Q: The target is a Streptomyces ATP-binding protein: MPSSPDTLTYSLTLPAKPTSSRIARVATRAALQGHGLEDMADAVVQVVGELIACACRFTPGGEMYVSLRYREGALRVVLYDGHRRHEHPRLVEACDARRRVALRVLGCVVRECDGEWGFGEAREPGGGTRMWAVVPWRGARGYAGVE

The starting minibinder is: DKEPSLEVDADHVVITVEMPDVEYLISFDLNPDDDDDGDSITVKVIVFLVGKDGTLLRRWVFYLTFPAGTSKEEIVRRIYLLVTNEDFLRRLRR

In silico complex, binder last:
């Protein structure tokens, strides 16, 4: 298990489009391979794809910020899609419910890897929605069928 | 009797098939992350089997090949027909 702190840190800013999904997935696989984390690629690339598909639903034509960081035996994927949180509580609840449905496959992938995931209001001054997943290295190997 | 659901976002497809005891969740992307320099299009299709209590029971991975030039709509149609076939799904569980 690679355990070196900060062995991978990687980010992209991309428009919310199908082309961006392929670019991000290819770049993610290459970054993982270049850092000796290729065993994680099937799980993490899937996570990236699911997050981008969700962002395209909620912020079509907007910009996305995607960040990957590996440390302490787990890889953290964060996606910021710029979708502003509704001010009305009922609309917030409905929007969150729709986002949970859009992230069902992400949930299955992360659960199979014994990871965690979630989403909420971005802490950045501009607002928006932050989605995240933590994918343990050992679980990602199991997802890929290496073990 | 529920119809299978189909969702497409940015050429990412999710199909949900509900059975009496379980639910199948099927995911694939129409834009492969590999180079397209061959005579065919290969689509990675992932099938999750989920219990009614939310328990993830199994996962299968299929690589399906289509002739180069097959439209995205036709690829979705052919995968939809395959994964919504109850006999196919039951055979996966054997």
């Amino acid at each position: 298990m690679p355990s070196s702190p900060d062995t991978l840190t990687y980010s992209l800013t991309l428009p919310a489009k199908p082309t961006s999904s392929r670019i991000a997935r290819v770049a993610t696989r290459a970054a993982l391979q270049g850092h000796g984390l290729e065993d994680m690629a099937d799980a993490v690339v899937q996570v990236v794809g699911e997050l981008i598909a969700c962002a395209c639903r909620f912020t079509p034509g907007g910009e996305m910020y995607v960040s990957l960081r590996y440390r302490e035996g787990a890889l953290r994927v964060v996606l910021y899609d710029g979708h502003r949180r509704h001010e009305h509580p009922r609309l917030v609840e409905a929007c969150d419910a729709r986002r949970r449905v859009a992230l069902r496959v992400l949930g299955c992938v992360v659960r199979e890897c014994d990871g965690e995931w979630g989403f909420g209001e971005a802490r950045e001054p501009g607002g928006g929605t932050r989605m995240w997943a933590v994918v343990p290295w050992r679980g990602a190997r199991g997802y890929a069928g290496v073990e | 009797d529920k119809e299978p659901s189909l969702e497409v976002d940015a050429d990412h497809v999710v199909i949900t098939v509900e059975m009496p005891d379980v639910e199948y969740l099927i995911s694939f992307d129409l834009n492969p992350d590999d180079d397209d320099d061959g005579d065919s299009i290969t689509v990675k299709v992932i099938v999750f089997l989920v219990g009614k209590d939310g328990t993830l029971l199994r996962r299968w991975v299929f690589y399906l090949t289509f002739p180069a030039g097959t439209s995205k709509e036709e690829i979705v149609r052919r995968i939809y027909l395959l994964v919504t076939n109850e006999d196919f799904l039951r055979r996966l569980r054997r």

A: All structures and binding effects here are computed, not measured.

Q: Do Glu7Gln and Asp9Phe together make the binder stick better to the target?

A: No, predicted binding is far worse. Both acids, on the binder's first strand, form salt bridges with target Arg57. Gln7 only hydrogen-bonds to it and touches target Val101, while Phe9 lies against target Ala53, Arg57 and Ala102. The added nonpolar contact probably cannot replace the charge pairing.

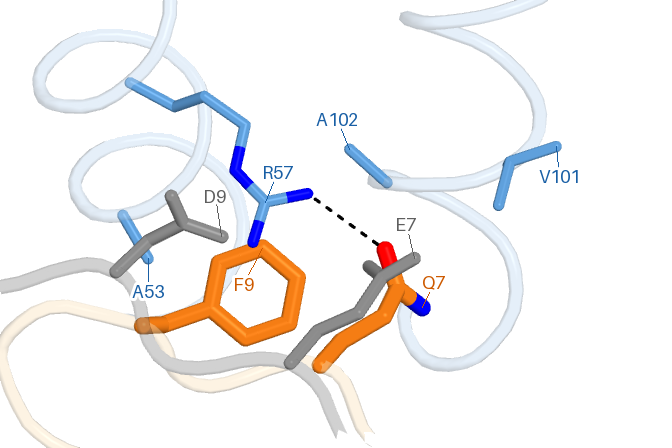
Glu7Gln and Asp9Phe near target Ala53, Arg57, Val101 and Ala102, with old side chains gray, new ones orange and target residues blue. Only one of the repeated predictions is pictured each time, with dashes for its possible hydrogen bonds; the text counts only contacts that most of the models share.

Q: Is the Asp29Asn candidate a stronger binder?

A: No, it is predicted to bind about as well, so the starting design remains the incumbent. On the third strand, Asn29 still rests against target Arg25 but loses the salt bridge. Binder Asp11 picks up one with that arginine, which may compensate.

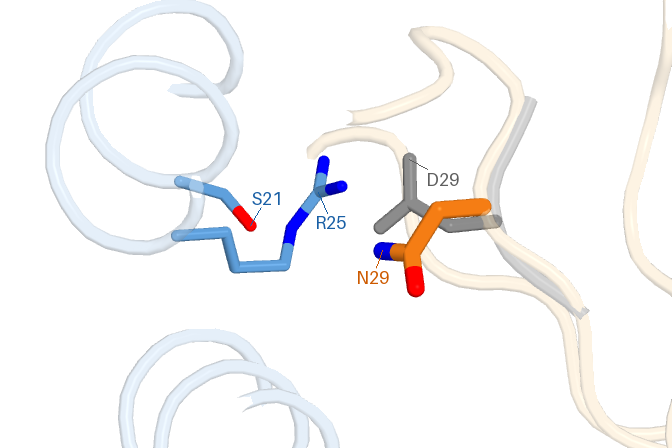
Asp29Asn with target Ser21 and Arg25.

Q: Relative to the incumbent, is Glu7Asp with Asp29Ser tighter or looser?

A: Much looser, in the prediction. The shorter Asp7 has no stable hold on the target, and binder Asp9 also lets go of target Arg57. Ser29 trades the salt bridge with target Arg25 for a hydrogen bond. Since removing that charge was tolerated before, I suspect the losses at Arg57, though the mutations are not separated.

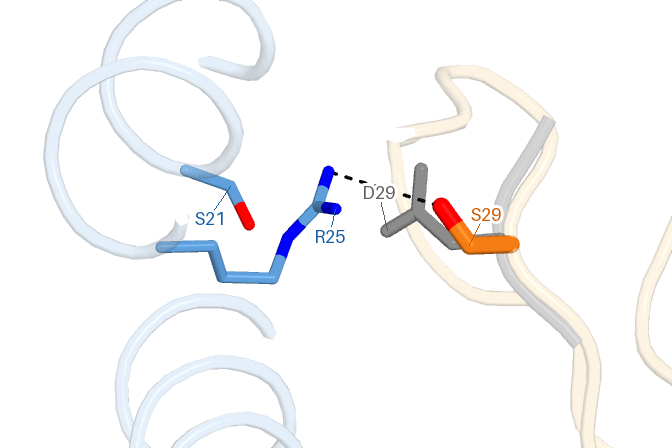
Asp29Ser with target Ser21 and Arg25.

Q: Is the candidate with Asp9Glu and Ala10Leu a weaker or stronger partner?

A: Far weaker, the modelling suggests. Glu9 touches target Cys56 and Arg57 but forms no salt bridge, despite keeping its charge. In the adjoining loop, Leu10 adds target Lys17 to alanine's contacts with Pro18 and Cys56, while binder Asp11 leaves Pro18. The larger side chains may disturb a close fit.

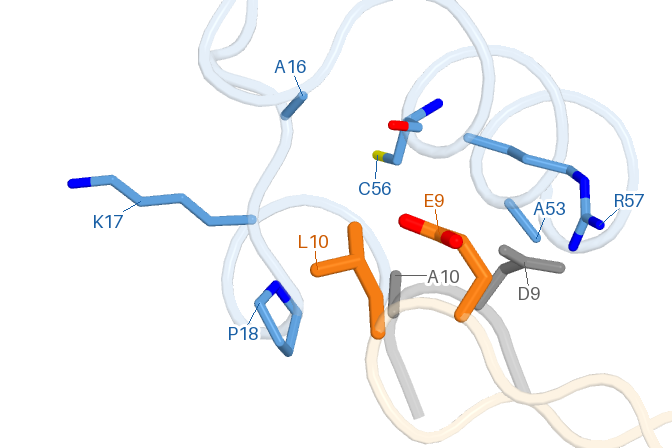
Asp9Glu and Ala10Leu near target Lys17, Pro18, Cys56 and Arg57.

Q: Do Asp9Tyr and Leu25Met improve binding?

A: No, it is predicted to be far worse. The mutations replace the acid paired with target Arg57 and a third-strand leucine lying against target Arg104. The complex cannot be placed reliably, so the new contacts are unknown and neither mutation can be singled out.

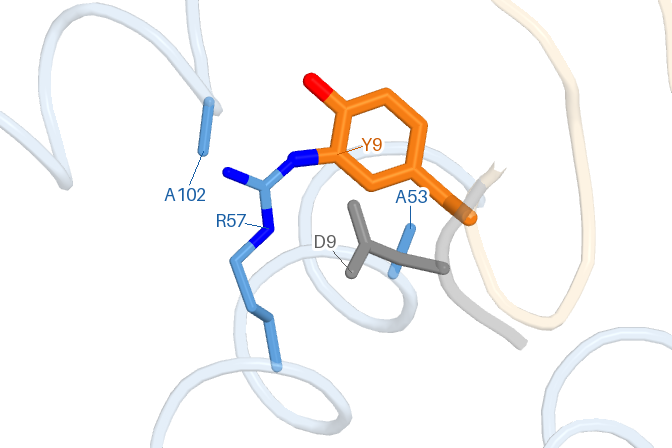
Asp9Tyr with target Ala53, Arg57 and Ala102.

Q: Does Asp9Arg with Ser27Gln give a stronger binder?

A: No, a much weaker one is expected, with no trustworthy binding arrangement. Arg9 could repel target Arg57, and glutamine may be too large where Ser27, on the third strand, hydrogen-bonds to target Glu50 and touches Val105. Both explanations are chemical inference.

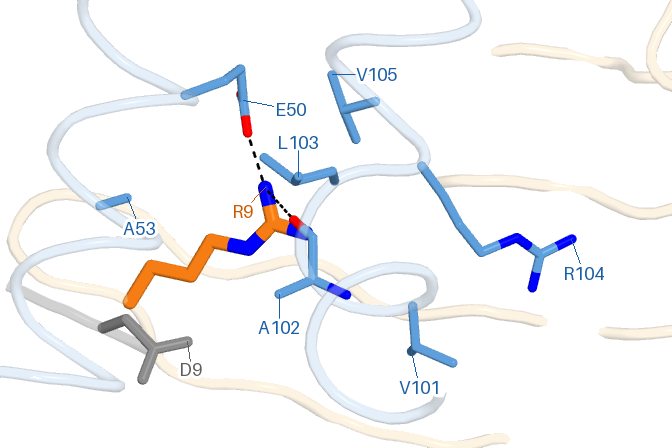
Asp9Arg near target Glu50, Ala53, Arg104 and Val105.

Q: Is Asp36Glu tighter or looser than the incumbent?

A: Tighter, by prediction, and it becomes the incumbent. The mutation lengthens an acidic side chain in a binder loop. Neither version makes lasting contact with the target, so the contacts do not explain the gain.

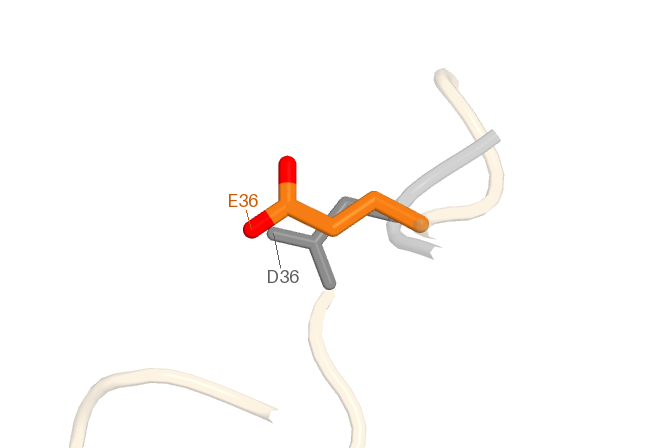
Asp36Glu, with no target residue close enough to be drawn.

Q: Does Ala10Gly make a weaker or stronger partner?

A: Weaker, as modelled. Alanine's methyl group sits against target Pro18 and Cys56, whereas glycine only grazes Pro18. Binder Asp9 also loses touch with target Ala53. The methyl probably fills a small space, and glycine may make the loop more flexible too.

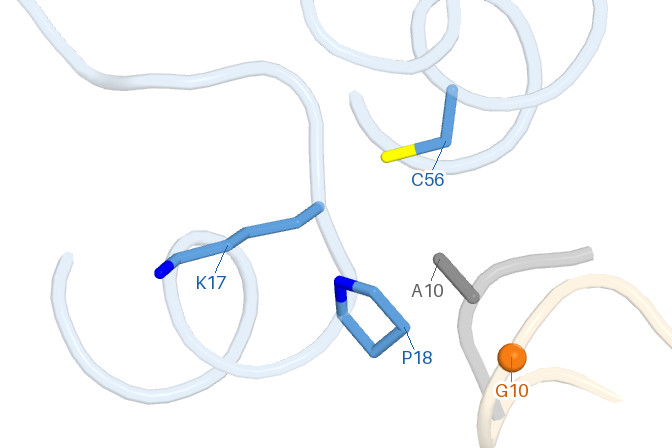
Ala10Gly with target Lys17, Pro18 and Cys56.

Q: Does Arg59Gln help the binder stick?

A: No, computed binding is far worse. On the fifth strand, Arg59 lies against target Glu112 and Tyr143, forming a salt bridge with the former and a hydrogen bond to the latter's backbone. With the shorter, neutral glutamine, no dependable arrangement emerges, which suggests that the arginine anchors this end.

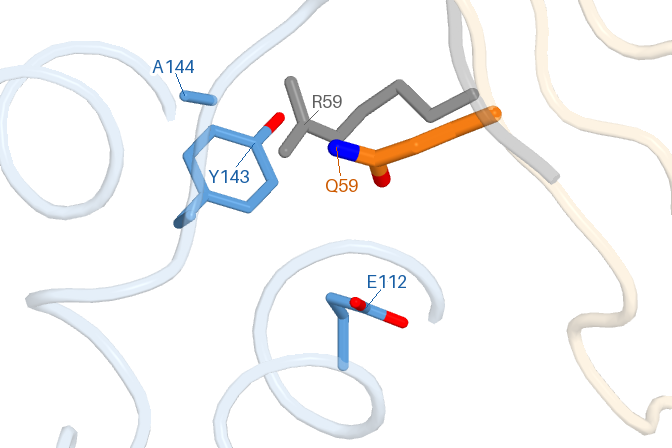
Arg59Gln with target Glu112, Tyr143 and Ala144.

Q: Is the candidate with Asp34Ile and Val50Leu a stronger binder?

A: Yes, it is predicted to be stronger, and both mutations join Asp36Glu in the incumbent. Loop position 34 has no persistent target contact before or after. On the fourth strand, Val50 only brushes target Arg104 and Cys108, while the longer Leu50 settles against Cys108. Binder Ile46 gains contact with target Gln46, although binder Phe48 leaves target Val105. Better nonpolar packing is plausible, but neither mutation can take the credit alone.

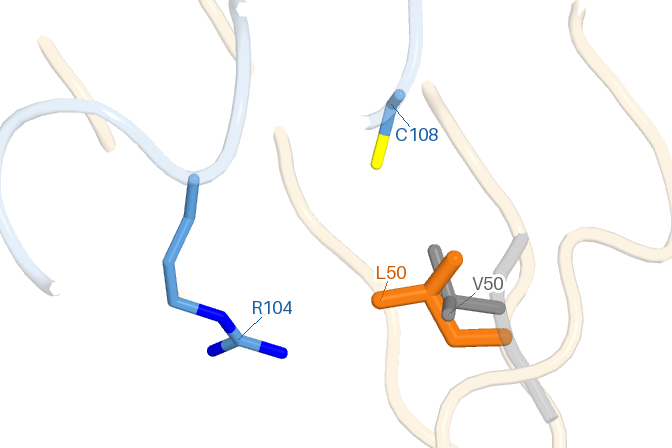
Val50Leu with target Arg104 and Cys108.

Q: Against that incumbent, is His12Phe tighter or looser?

A: Far looser, according to the prediction. On the second strand, His12 hydrogen-bonds to target Glu50 and touches Ala53. Phenylalanine still touches both and adds target Gly49, but cannot make the hydrogen bond. Binder Asp29 and Asn31 also lose packing against target Arg25 and Arg22, respectively. Covering an acid with a nonpolar ring is probably costly.

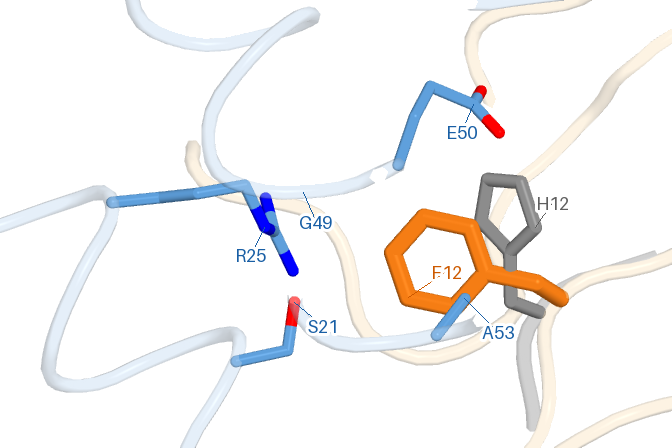
His12Phe near target Gly49, Glu50 and Ala53.

Q: Is Glu7Asp with Asp9Glu a weaker or stronger partner?

A: Weaker, it appears from the modelling. Asp7 keeps a salt bridge with target Arg57, but Glu9 again rests against target Cys56 and Arg57 without one. Binder Phe48 also leaves target Val109. The total charge is unchanged, so where the acids reach seems to matter.

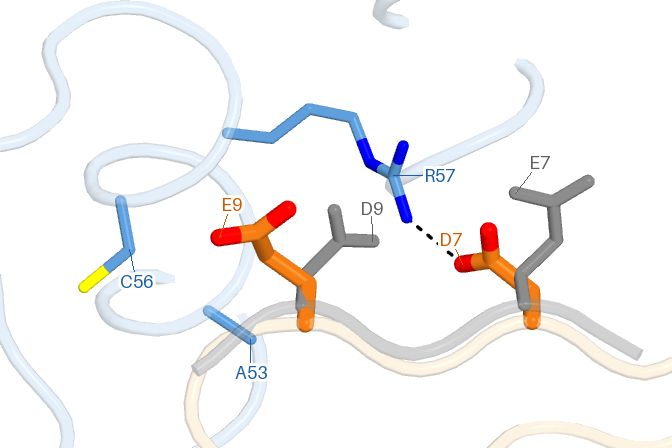
Glu7Asp and Asp9Glu with target Ala53, Cys56 and Arg57.

Q: Do Glu7Asp and Ile46Thr improve the binder's grip?

A: No, predicted binding is worse. Here Asp7 loses its steady link to target Arg57. On the fourth strand, the smaller, more polar Thr46 only skims target Gln46 and Tyr143, where isoleucine sat against Gln46. Either loss could contribute.

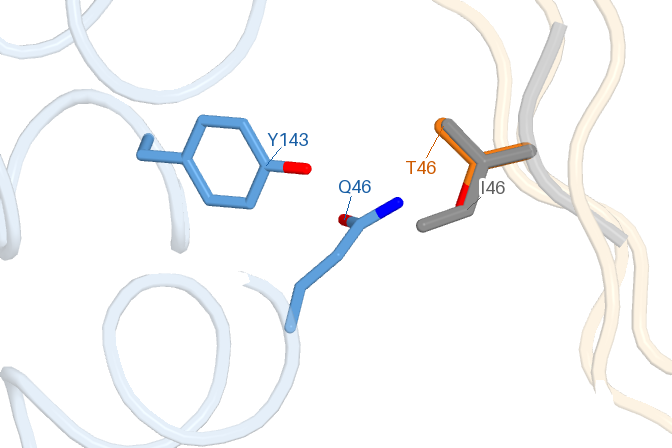
Ile46Thr with target Gln46 and Tyr143.

Q: Is Glu7Asp alone a stronger binder?

A: No, it is expected to be weaker. The salt bridge with target Arg57 survives, but binder Asp33 loses its bridge to target Arg29, and binder Phe48 leaves target Val109. Perhaps the shorter acid reaches Arg57 only if the binder shifts. This mutation could account for some of the loss in the pairs containing it.

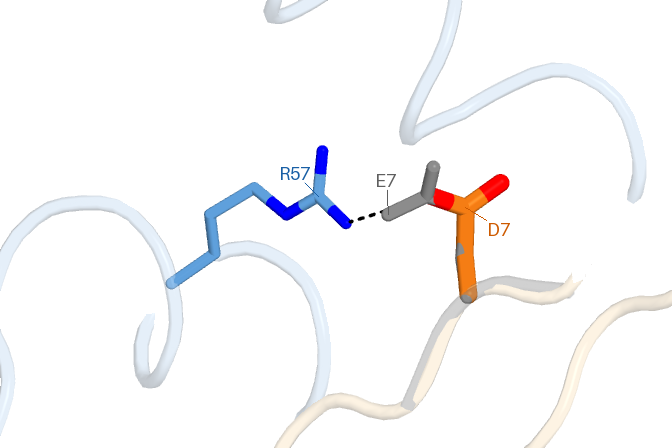
Glu7Asp with target Arg57.

Q: Is Asp9Asn with Asn31Gln tighter or looser than the incumbent?

A: Looser, as computed. Asn9 touches target Ala53 and Arg57 but cannot form the salt bridge. In a binder loop, Gln31 keeps the contact with target Arg22 and the backbone hydrogen bond to Arg25, and adds Pro18. Binder Asp33 loses its bridge to target Arg29, and binder Ile46 leaves target Gln46. The missing charge at position 9 is a plausible cause, though not isolated.

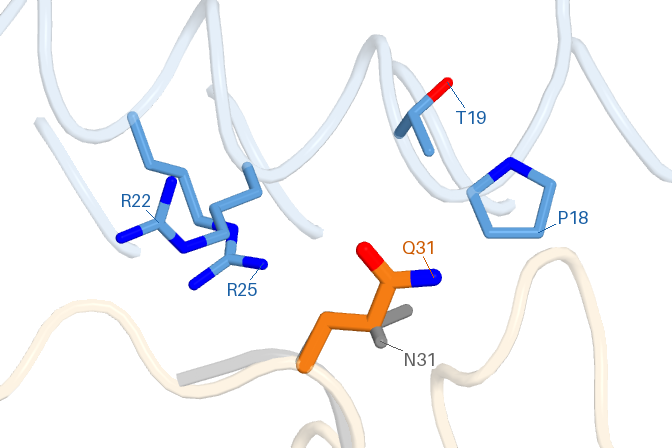
Asn31Gln near target Pro18, Arg22 and Arg25.

Q: Do Glu7Phe and Ala10Leu make a weaker or stronger partner?

A: A far weaker one, the prediction indicates. Phe7 lies against target Arg57 without a salt bridge, and binder Asp9 swaps its own bridge for a hydrogen bond to that arginine's backbone. Leu10 again reaches target Lys17 as binder Asp11 leaves Pro18. Lost charge pairing and a crowded loop may both contribute.

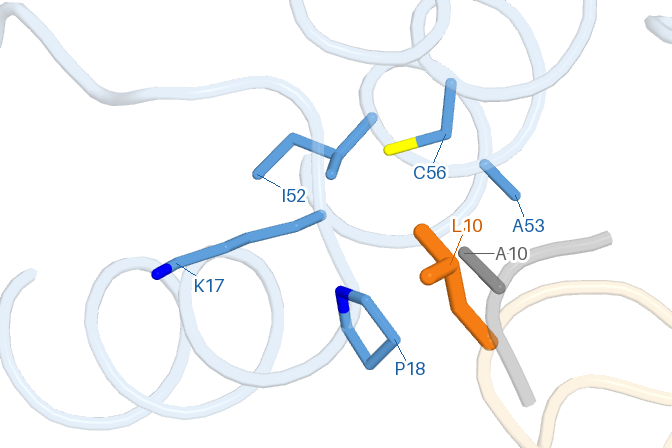
Ala10Leu near target Lys17, Pro18 and Cys56.

Q: Which design is best overall?

A: The one carrying Asp34Ile, Asp36Glu and Val50Leu. It is predicted to bind far better than the start, with a confidently modelled interface.

Its sequence is: DKEPSLEVDADHVVITVEMPDVEYLISFDLNPDIDEDGDSITVKVIVFLLGKDGTLLRRWVFYLTFPAGTSKEEIVRRIYLLVTNEDFLRRLRR

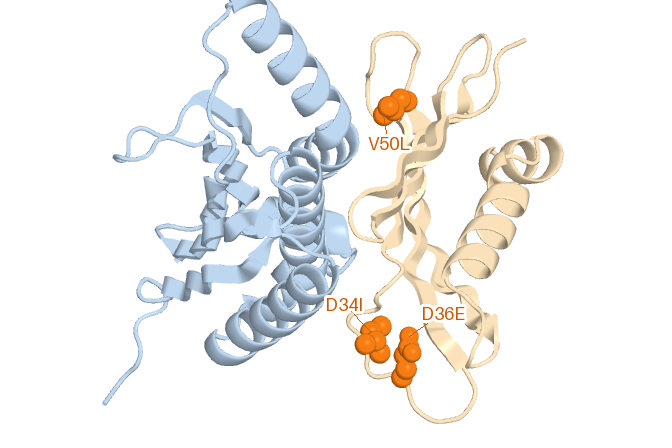
The whole final complex, with the target pale blue, the binder pale orange and the side chains at Ile34, Glu36 and Leu50 shown as orange spheres.

Q: What does this target want from a binder?

A: The predictions favor a binder that lays its strands across the target's helices and matches their charges precisely. Target Arg57 is best met by binder Glu7 and Asp9, and target Glu112 and Tyr143 by binder Arg59. Binder His12 and Ser27 supply hydrogen bonds to target Glu50. Around target Arg25 and Arg29, binder Asp29 and Asp33 form salt bridges, though position 29 tolerates asparagine.

Between the charges, the predictions favor fitted nonpolar side chains: binder Ala10 against target Pro18 and Cys56, binder Ile46 against target Gln46, and binder Phe48 and Leu50 around target Cys108. Binder Ile34 and Glu36 belong to the best design without any evident contact role.

They argue against shortening binder Glu7, neutralizing Arg59, replacing His12 with phenylalanine or reducing Ala10 to glycine. Every candidate that alters Asp9 or enlarges Ala10 also fares worse, although always alongside another mutation. Extra contact is not favored when it costs a well-placed polar interaction.